The target was ribosome-binding factor A from Anaeromyxobacter.

Target sequence: MSKRTHRAGARPSRAQQAPLYPGDPDADATGHRQERLERILHDEIQTLIRDEAADPALEGVRLVSVHLSVDGGHARIGYVVEAPLSAERQVETASLAGLGRAAGFLRARLASLLDLKRLPKLSFTFVGVQDPGASSSGGAPWHE

Starting nanobody (VHH) binder, numbered sequentially along the chain: EVQLVESGGGLVQAGGSLRLSCVASGIISDDNLLAWYRQPPGNERDWVATIYRDDKYYADSVKGRFTVSRDNAKNTLYLQMNSLEPEDTATYYCWDLNREIWGQGTLVTVSS

Here is the predicted structure of the unmutated complex.
């Protein structure tokens, strides 16, 4: 199991990496910095959901896209749930409720992990179900 | 600024097919998460299908009957709807998550 979940009080290594700062004057690098921050948010939120939220309603939640608004104030997140397609309605309802309950926790943890002038508002959109069996085998290509 | 415009809706018999198009007035790319939603008469808007890069996702109610696709060169998102049923009757909307914009909708009516 992951040893990292027991270190909630310790400053995570993300803060020691070269985080993106708002207001970086490099115009050509601005697009790359937005993309890098999107990837950092993707990874950190995914890790928090997996390791620290401890909410069964979030089982199988996998982020597929993170898009920051131009002003950096809003992170729009598309996610899927890894589950059988027959469970779609159940997992959509459960995941939306679970993410709603976790929103304060996620924002608080991101605020401590990232050196941002303004933490973006997080919006989650359920965008599908991924059947784990269908994605793992070339012997079941019918889903494309 | 950027607008999404759906077309291709209409009246169709049960068992029939329609292809919906959603044309963006600005550039869409593989980094745009694009989706189709539908609003049945008197009901709330329901998710139908999503395309993001090479990944496609479908609501259980349409899987196997509907296919989402896009042509980035034309800034167009498509929904191929086969084996239509009366419960598919709805106004269909396209959605761009990155810009948080909706199209105006196109009505699909499936008669029994």
């Amino acid at each position: 199991m992951s040893k990292r979940t027991h270190r909630a009080g310790a400053r995570p290594s993300r803060a020691q990496q070269a985080p993106l700062y708002p207001g970086d004057p490099d115009a050509d690098a601005t697009g790359h910095r937005q993309e890098r921050l999107e990837r950092i948010l993707h990874d950190e939120i995914q890790t928090l959901i997996r390791d620290e939220a401890a909410d069964p309603a979030l089982e199988g939640v996998r982020l597929v896209s993170v898009h920051l608004s131009v002003d950096g104030g809003h992170a729009r997140i598309g996610y899927v749930v890894e589950a059988p397609l027959s469970a779609e309605r159940q997992v959509e309802t459960a995941s939306l409720a679970g993410l709603g309950r976790a929103a304060g926790f996620l924002r608080a943890r991101l605020a401590s992990l990232l050196d941002l002038k303004r933490l973006p508002k997080l919006s989650f959109t359920f965008v599908g179900v991924q059947d784990p069996g269908a994605s793992s085998s070339g012997g079941a290509p019918w889903h494309e | 600024e950027v607008q999404l415009v759906e077309s291709g809706g209409g009246l169709v018999q049960a068992g029939g097919s329609l292809r919906l198009s959603c044309v963006a007035s600005g550039i869409i790319s593989d980094d745009n998460l694009l989706a189709w939603y539908r609003q049945p008469p008197g009901n709330e808007r329901d998710w139908v299908a999503t395309i993001y890069r090479d990944d496609k996702y479908y609501a259980d109610s349409v899987k196997g009957r509907f296919t989402v696709s896009r042509d980035n060169a034309k800034n167009t998102l498509y929904l191929q709807m086969n084996s239509l049923e009366p419960e598919d009757t709805a106004t269909y909307y396209c959605w761009d998550l990155n810009r948080e914009i909706w199209g105006q909708g196109t009505l699909v009516t499936v008669s029994s």

All structures and changes in binding described here were predicted by computation, and none was measured.

## Mutant 1: position 100

In a word, the prediction for E to D at position 100, in the binder's CDR3, was "better". E100 had rested against R76, on a strand of the target, and formed a salt bridge with it. D100 kept the negative charge on a side chain one carbon shorter and still lay against R76, though without the salt bridge in this model. Elsewhere, binder L33 gained contact with target S65, and binder N98 lost a backbone hydrogen bond to R76.

The shorter side chain may have let the binder settle a little differently, but these contacts did not clearly explain the gain. The mutant became the working design.

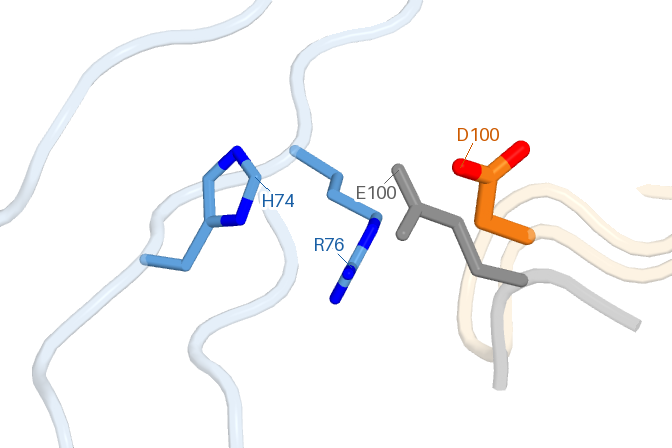
E to D at binder position 100 beside target H74 and R76, with the old side chain in gray, the new one in orange and the target's residues in blue. Dashes in these pictures mark polar contacts in a single prediction; only those that persist from model to model count as bonds in the text.

## Mutant 2: position 57

With Y to F at position 57, in CDR2, the binder was predicted to bind about equally well. Y57 had lain against V80 on a target strand and Q130 in a loop. F57 kept both contacts and also reached target V64, while binder L33 lost touch with target S65. Since the mutation removed only the hydroxyl, the ring was probably the useful part of the tyrosine on this valine-rich surface. The working design kept Y57.

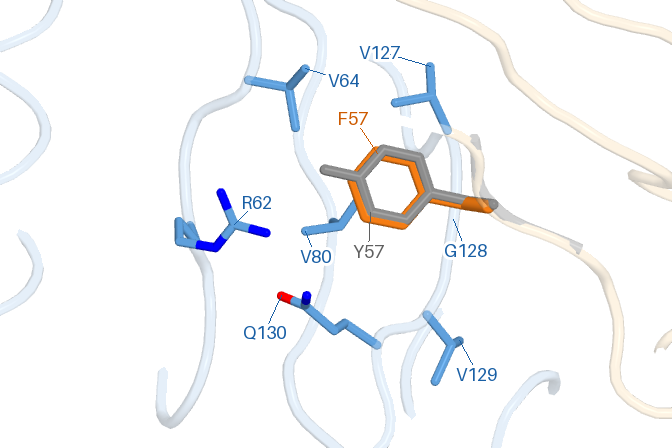
Y to F at binder position 57, with target R62, V64, V80, V127, G128, V129 and Q130.

## Mutant 3: position 98

N to M at position 98, in CDR3, weakened predicted binding. N98 had sat against H67 on a target strand. M98 did the same and also made a backbone hydrogen bond to H67, so the contacts alone did not account for the loss. A compact polar amide may have suited the histidine's surroundings better than a long, flexible, nonpolar chain, which has more freedom to lose on binding. The mutation was dropped.

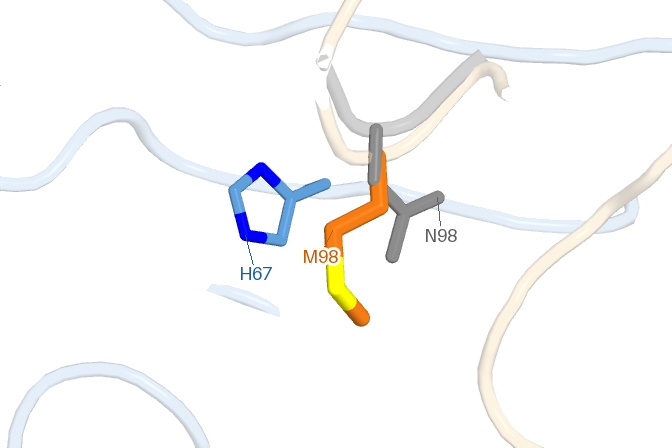
N to M at binder position 98, next to target H67.

## Mutant 4: position 33

The computed effect of L to F at position 33, in CDR1, was strongly negative. L33 had fitted against target S65 on a strand and V127 in a loop. With F33, the complex could not be modelled with confidence, so there were no new contacts to compare. Both side chains are hydrophobic, which pointed to size or shape as the likely cause: a rigid ring may not have fitted the space that leucine occupied. L33 stayed.

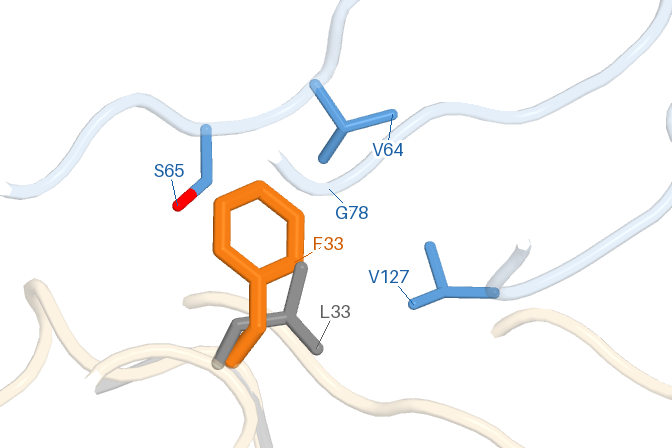
L to F at binder position 33, with the mutant overlaid on the earlier design's pose near target V64, S65, G78 and V127.

## Mutant 5: position 54

For D to F at position 54, in CDR2, the prediction came down to "neutral". Neither the aspartate nor the phenylalanine held a consistent contact with the target. Even this sharp change in chemistry, from a small acid to an aromatic ring, made little difference, presumably because the position lay outside the interface. The working design was unchanged.

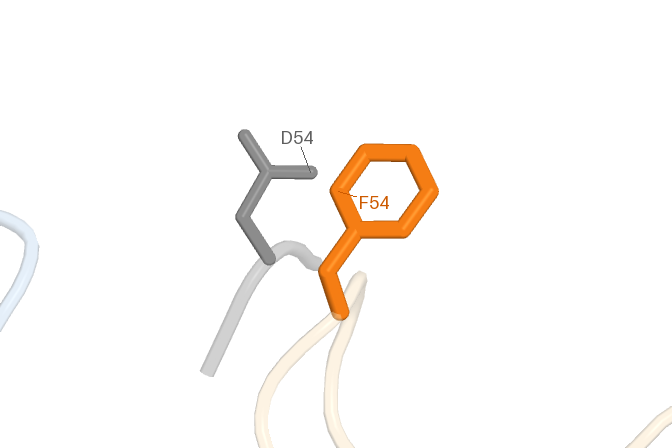
D to F at binder position 54, with no target residue near enough to be drawn.

## Mutant 6: position 57

When the mutation was Y to W at position 57, the binder was expected to hold the target about as well as before. The tyrosine had rested on target V80 and Q130. The larger indole covered V64, V80 and G128 and formed a hydrogen bond to Q130, while binder L33 again lost its contact with target S65.

The site evidently had room for a bigger ring, but the extra contacts brought no net gain. As with phenylalanine, what was won here may have been offset at L33. Tyrosine was retained.

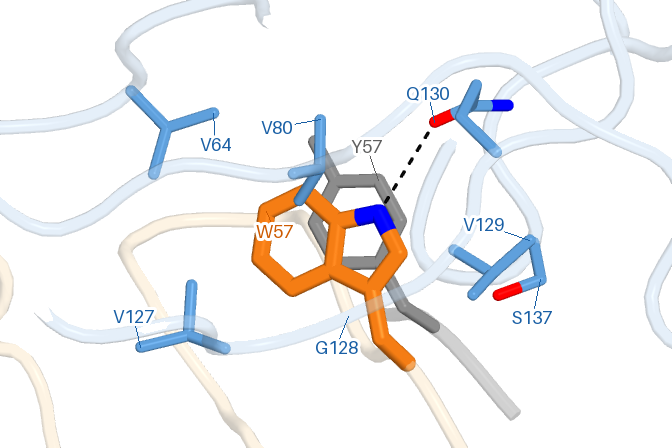
Y to W at binder position 57, with target V64, V80, V127, G128, V129, Q130 and S137.

## Mutant 7: position 57

Y to R at position 57 greatly weakened binding in the prediction. The tyrosine's contacts with target V80 and Q130 had no counterpart to inspect, because no reliable placement of the mutant on the target emerged. Taken with the tolerance for F and W, this suggested that the position needed an aromatic, largely nonpolar face. Arginine would have removed that face and brought a charge that is costly to bury near valines. It was not carried forward.

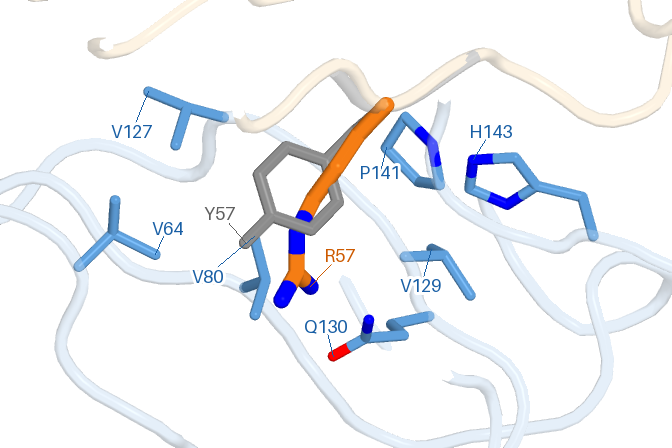
Y to R at binder position 57, with the mutant overlaid on the earlier design's pose near target V64, V80, V127, V129, Q130, P141 and H143.

## Mutant 8: position 55

The predicted effect of D to I at position 55, in CDR2, was neutral. D55 had no lasting contact with the target, and I55 found none either. Like its neighbor at position 54, this aspartate seemed to offer no charge interaction worth keeping, and the hydrophobic replacement had nothing to bury itself against. D55 remained in the working design.

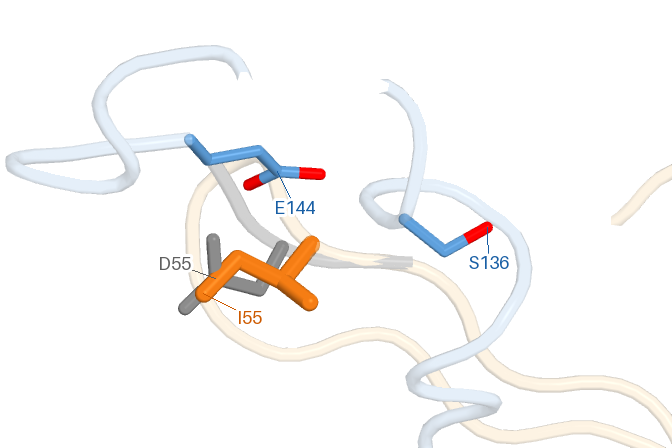
D to I at binder position 55, with target S136 and E144.

## Mutant 9: position 58

Summed up in a word, Y to Q at position 58, in CDR2, was "neutral" for predicted binding. Y58 had only grazed L85 in a target loop. Q58 instead lay against W142, near the target's C-terminus. That end of the chain is rich in glycine and serine and may well be mobile, so the mutation probably traded one marginal contact for another. It was not kept.

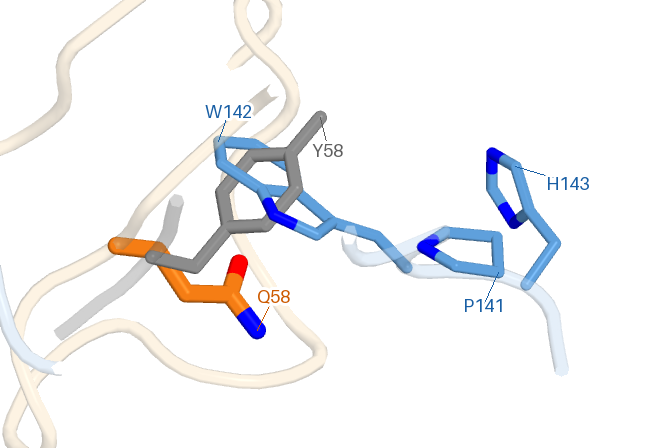
Y to Q at binder position 58, with target P141, W142 and H143.

## Mutant 10: position 97

With L to F at position 97, in CDR3, the binder was predicted to bind the target better. L97 had touched only target R76. F97 kept that contact, spread across the strand residues I77, G78 and T125, and made a backbone hydrogen bond to R76. In the framework, binder W47 lost its contact with target F126.

Glycine has no side chain, so G78 probably left a shallow opening on the strand surface that a flat ring could cover more fully than leucine. The long side chain of R76 would also have been a suitable neighbor for an aromatic ring. This mutant, carrying both F97 and D100, became the working design.

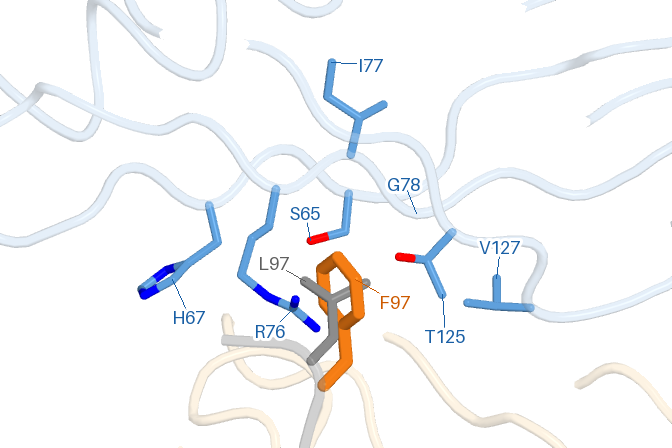
L to F at binder position 97, with target S65, H67, R76, I77, G78, T125 and V127.

## Mutant 11: position 56

K to M at position 56, in CDR2, left computed binding much as it was. K56 had made no regular contact with the target, and M56 merely brushed P141 in the target's C-terminal stretch. Removing the positive charge apparently cost nothing, and so light a touch on a proline was unlikely to bury much nonpolar surface. The working design kept its lysine.

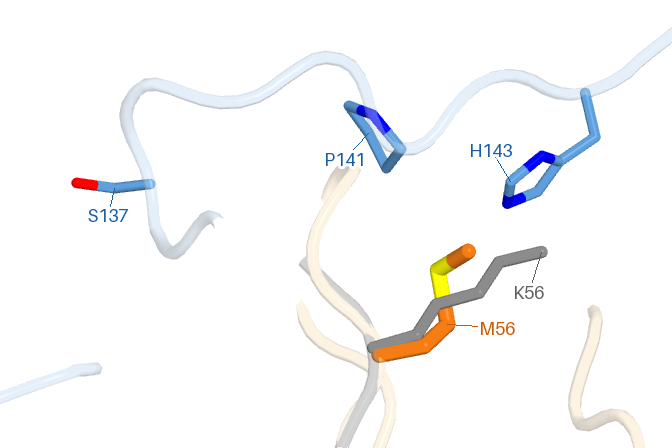
K to M at binder position 56, with target S137, P141 and H143.

## Mutant 12: position 52

The effect of Y to F at position 52, in CDR2, was neutral in the model. Both rings lay against the target strand residues V64 and S65. Farther away, binder K63 lost its contact with target L85. The hydroxyl appeared dispensable, as it had at position 57, although with no nonaromatic residue tried here the need for the ring itself remained untested. Y52 stayed in place.

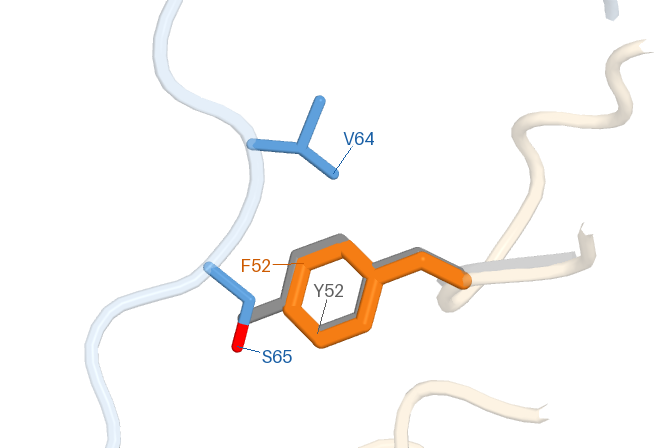
Y to F at binder position 52, against target V64 and S65.

## Mutant 13: position 55

The one-word forecast for D to L at position 55 was "neutral". Where aspartate had stayed clear of any steady contact, leucine just reached target V64, and the binder shifted its position on the target. Neither change translated into a predicted gain. Together with the isoleucine mutant, this suggested that position 55 was too peripheral for a hydrophobic side chain to contribute. The mutation was set aside.

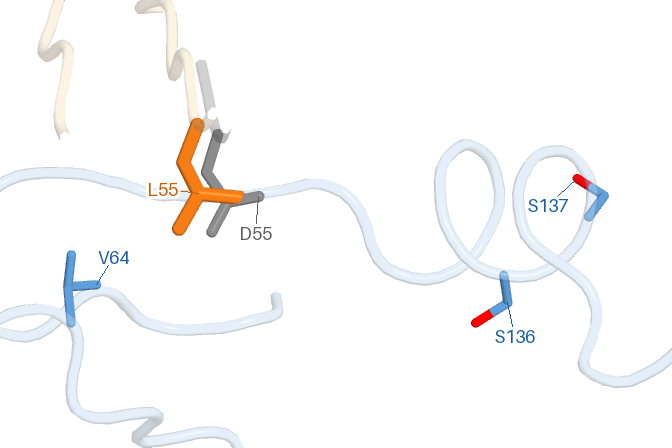
D to L at binder position 55, with target V64, S136 and S137.

## Mutant 14: position 33

Given L to I at position 33, the binder was expected to bind less well. In the working design L33 now lay against target V64, S65 and V127, and I33 touched the same residues, so the identity of the partners did not explain the drop. Isoleucine matches leucine in size but branches closer to the backbone, which may have spoiled the fit or strained CDR1. Alongside the much larger loss with phenylalanine, this pointed to a site sensitive to shape, where hydrophobicity alone was not enough. Leucine was kept.

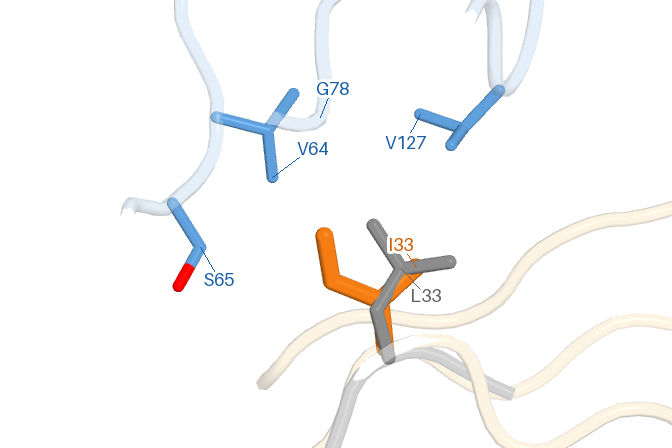
L to I at binder position 33, with target V64, S65, G78 and V127.

## Mutant 15: position 50

T to W at position 50, in CDR2, sharply weakened predicted binding. T50 had both rested against target V127 and formed a hydrogen bond to its backbone. With W50, the modelled complex was too uncertain to read contacts from. Tryptophan removed the threonine hydroxyl and added considerable bulk at a close approach to the target loop. Either could have caused the loss, and this mutant could not separate them. T50 was retained.

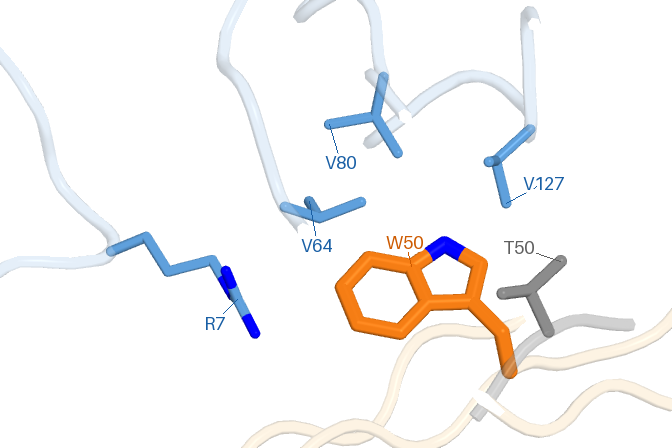
T to W at binder position 50, with the mutant overlaid on the earlier design's pose near target R7, V64, V80 and V127.

## The final design and what the target favored

The best design overall was mutant 10, which combined E to D at position 100 with L to F at position 97. It was predicted to bind far better than the starting nanobody, and its interface was modelled with confidence.

Final sequence: EVQLVESGGGLVQAGGSLRLSCVASGIISDDNLLAWYRQPPGNERDWVATIYRDDKYYADSVKGRFTVSRDNAKNTLYLQMNSLEPEDTATYYCWDFNRDIWGQGTLVTVSS

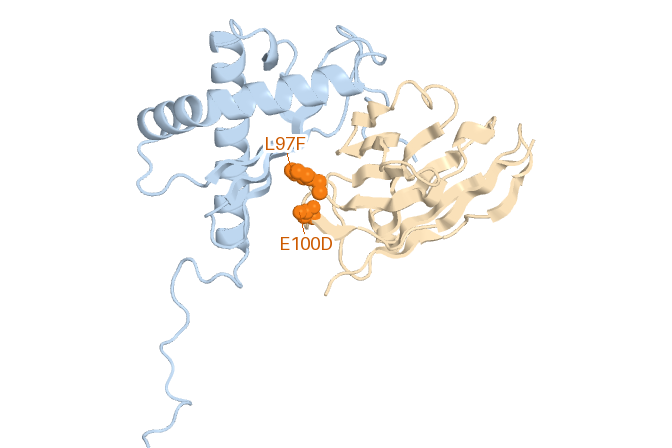
The whole final complex, with the target in pale blue, the binder in pale orange and the side chains that differ from the start as orange spheres.

The modelled interface centered on the target's strands and the adjoining V127 loop. Binder L33, W47, T50 and W95 gathered around target V127, with W47 and T50 hydrogen bonding to its backbone. Binder Y57 added a hydrogen bond to target R62, and D100 did form a salt bridge with R76 in this model. In the framework, binder D46 paired with target R89, while D60 and K63 lay against target L85. Binder D31 remained close to the like charge of target E35, a possible repulsion that no mutant tested.

In CDR3, the predictions favored phenylalanine at position 97 to cover target R76, I77, G78 and T125, the short acid aspartate at 100 beside R76, and asparagine over methionine at 98 against H67. Around the target's valines, they favored leucine at 33, the small hydrogen-bonding threonine at 50, and an aromatic ring at 57, where Y, F and W performed alike. Either Y or F served at 52. The mutations tried at 54, 55, 56 and 58 offered no predicted benefit. Above all, the predictions argued against bulky rings at 33 and 50 and arginine at 57, and to a lesser degree against isoleucine at 33 and methionine at 98.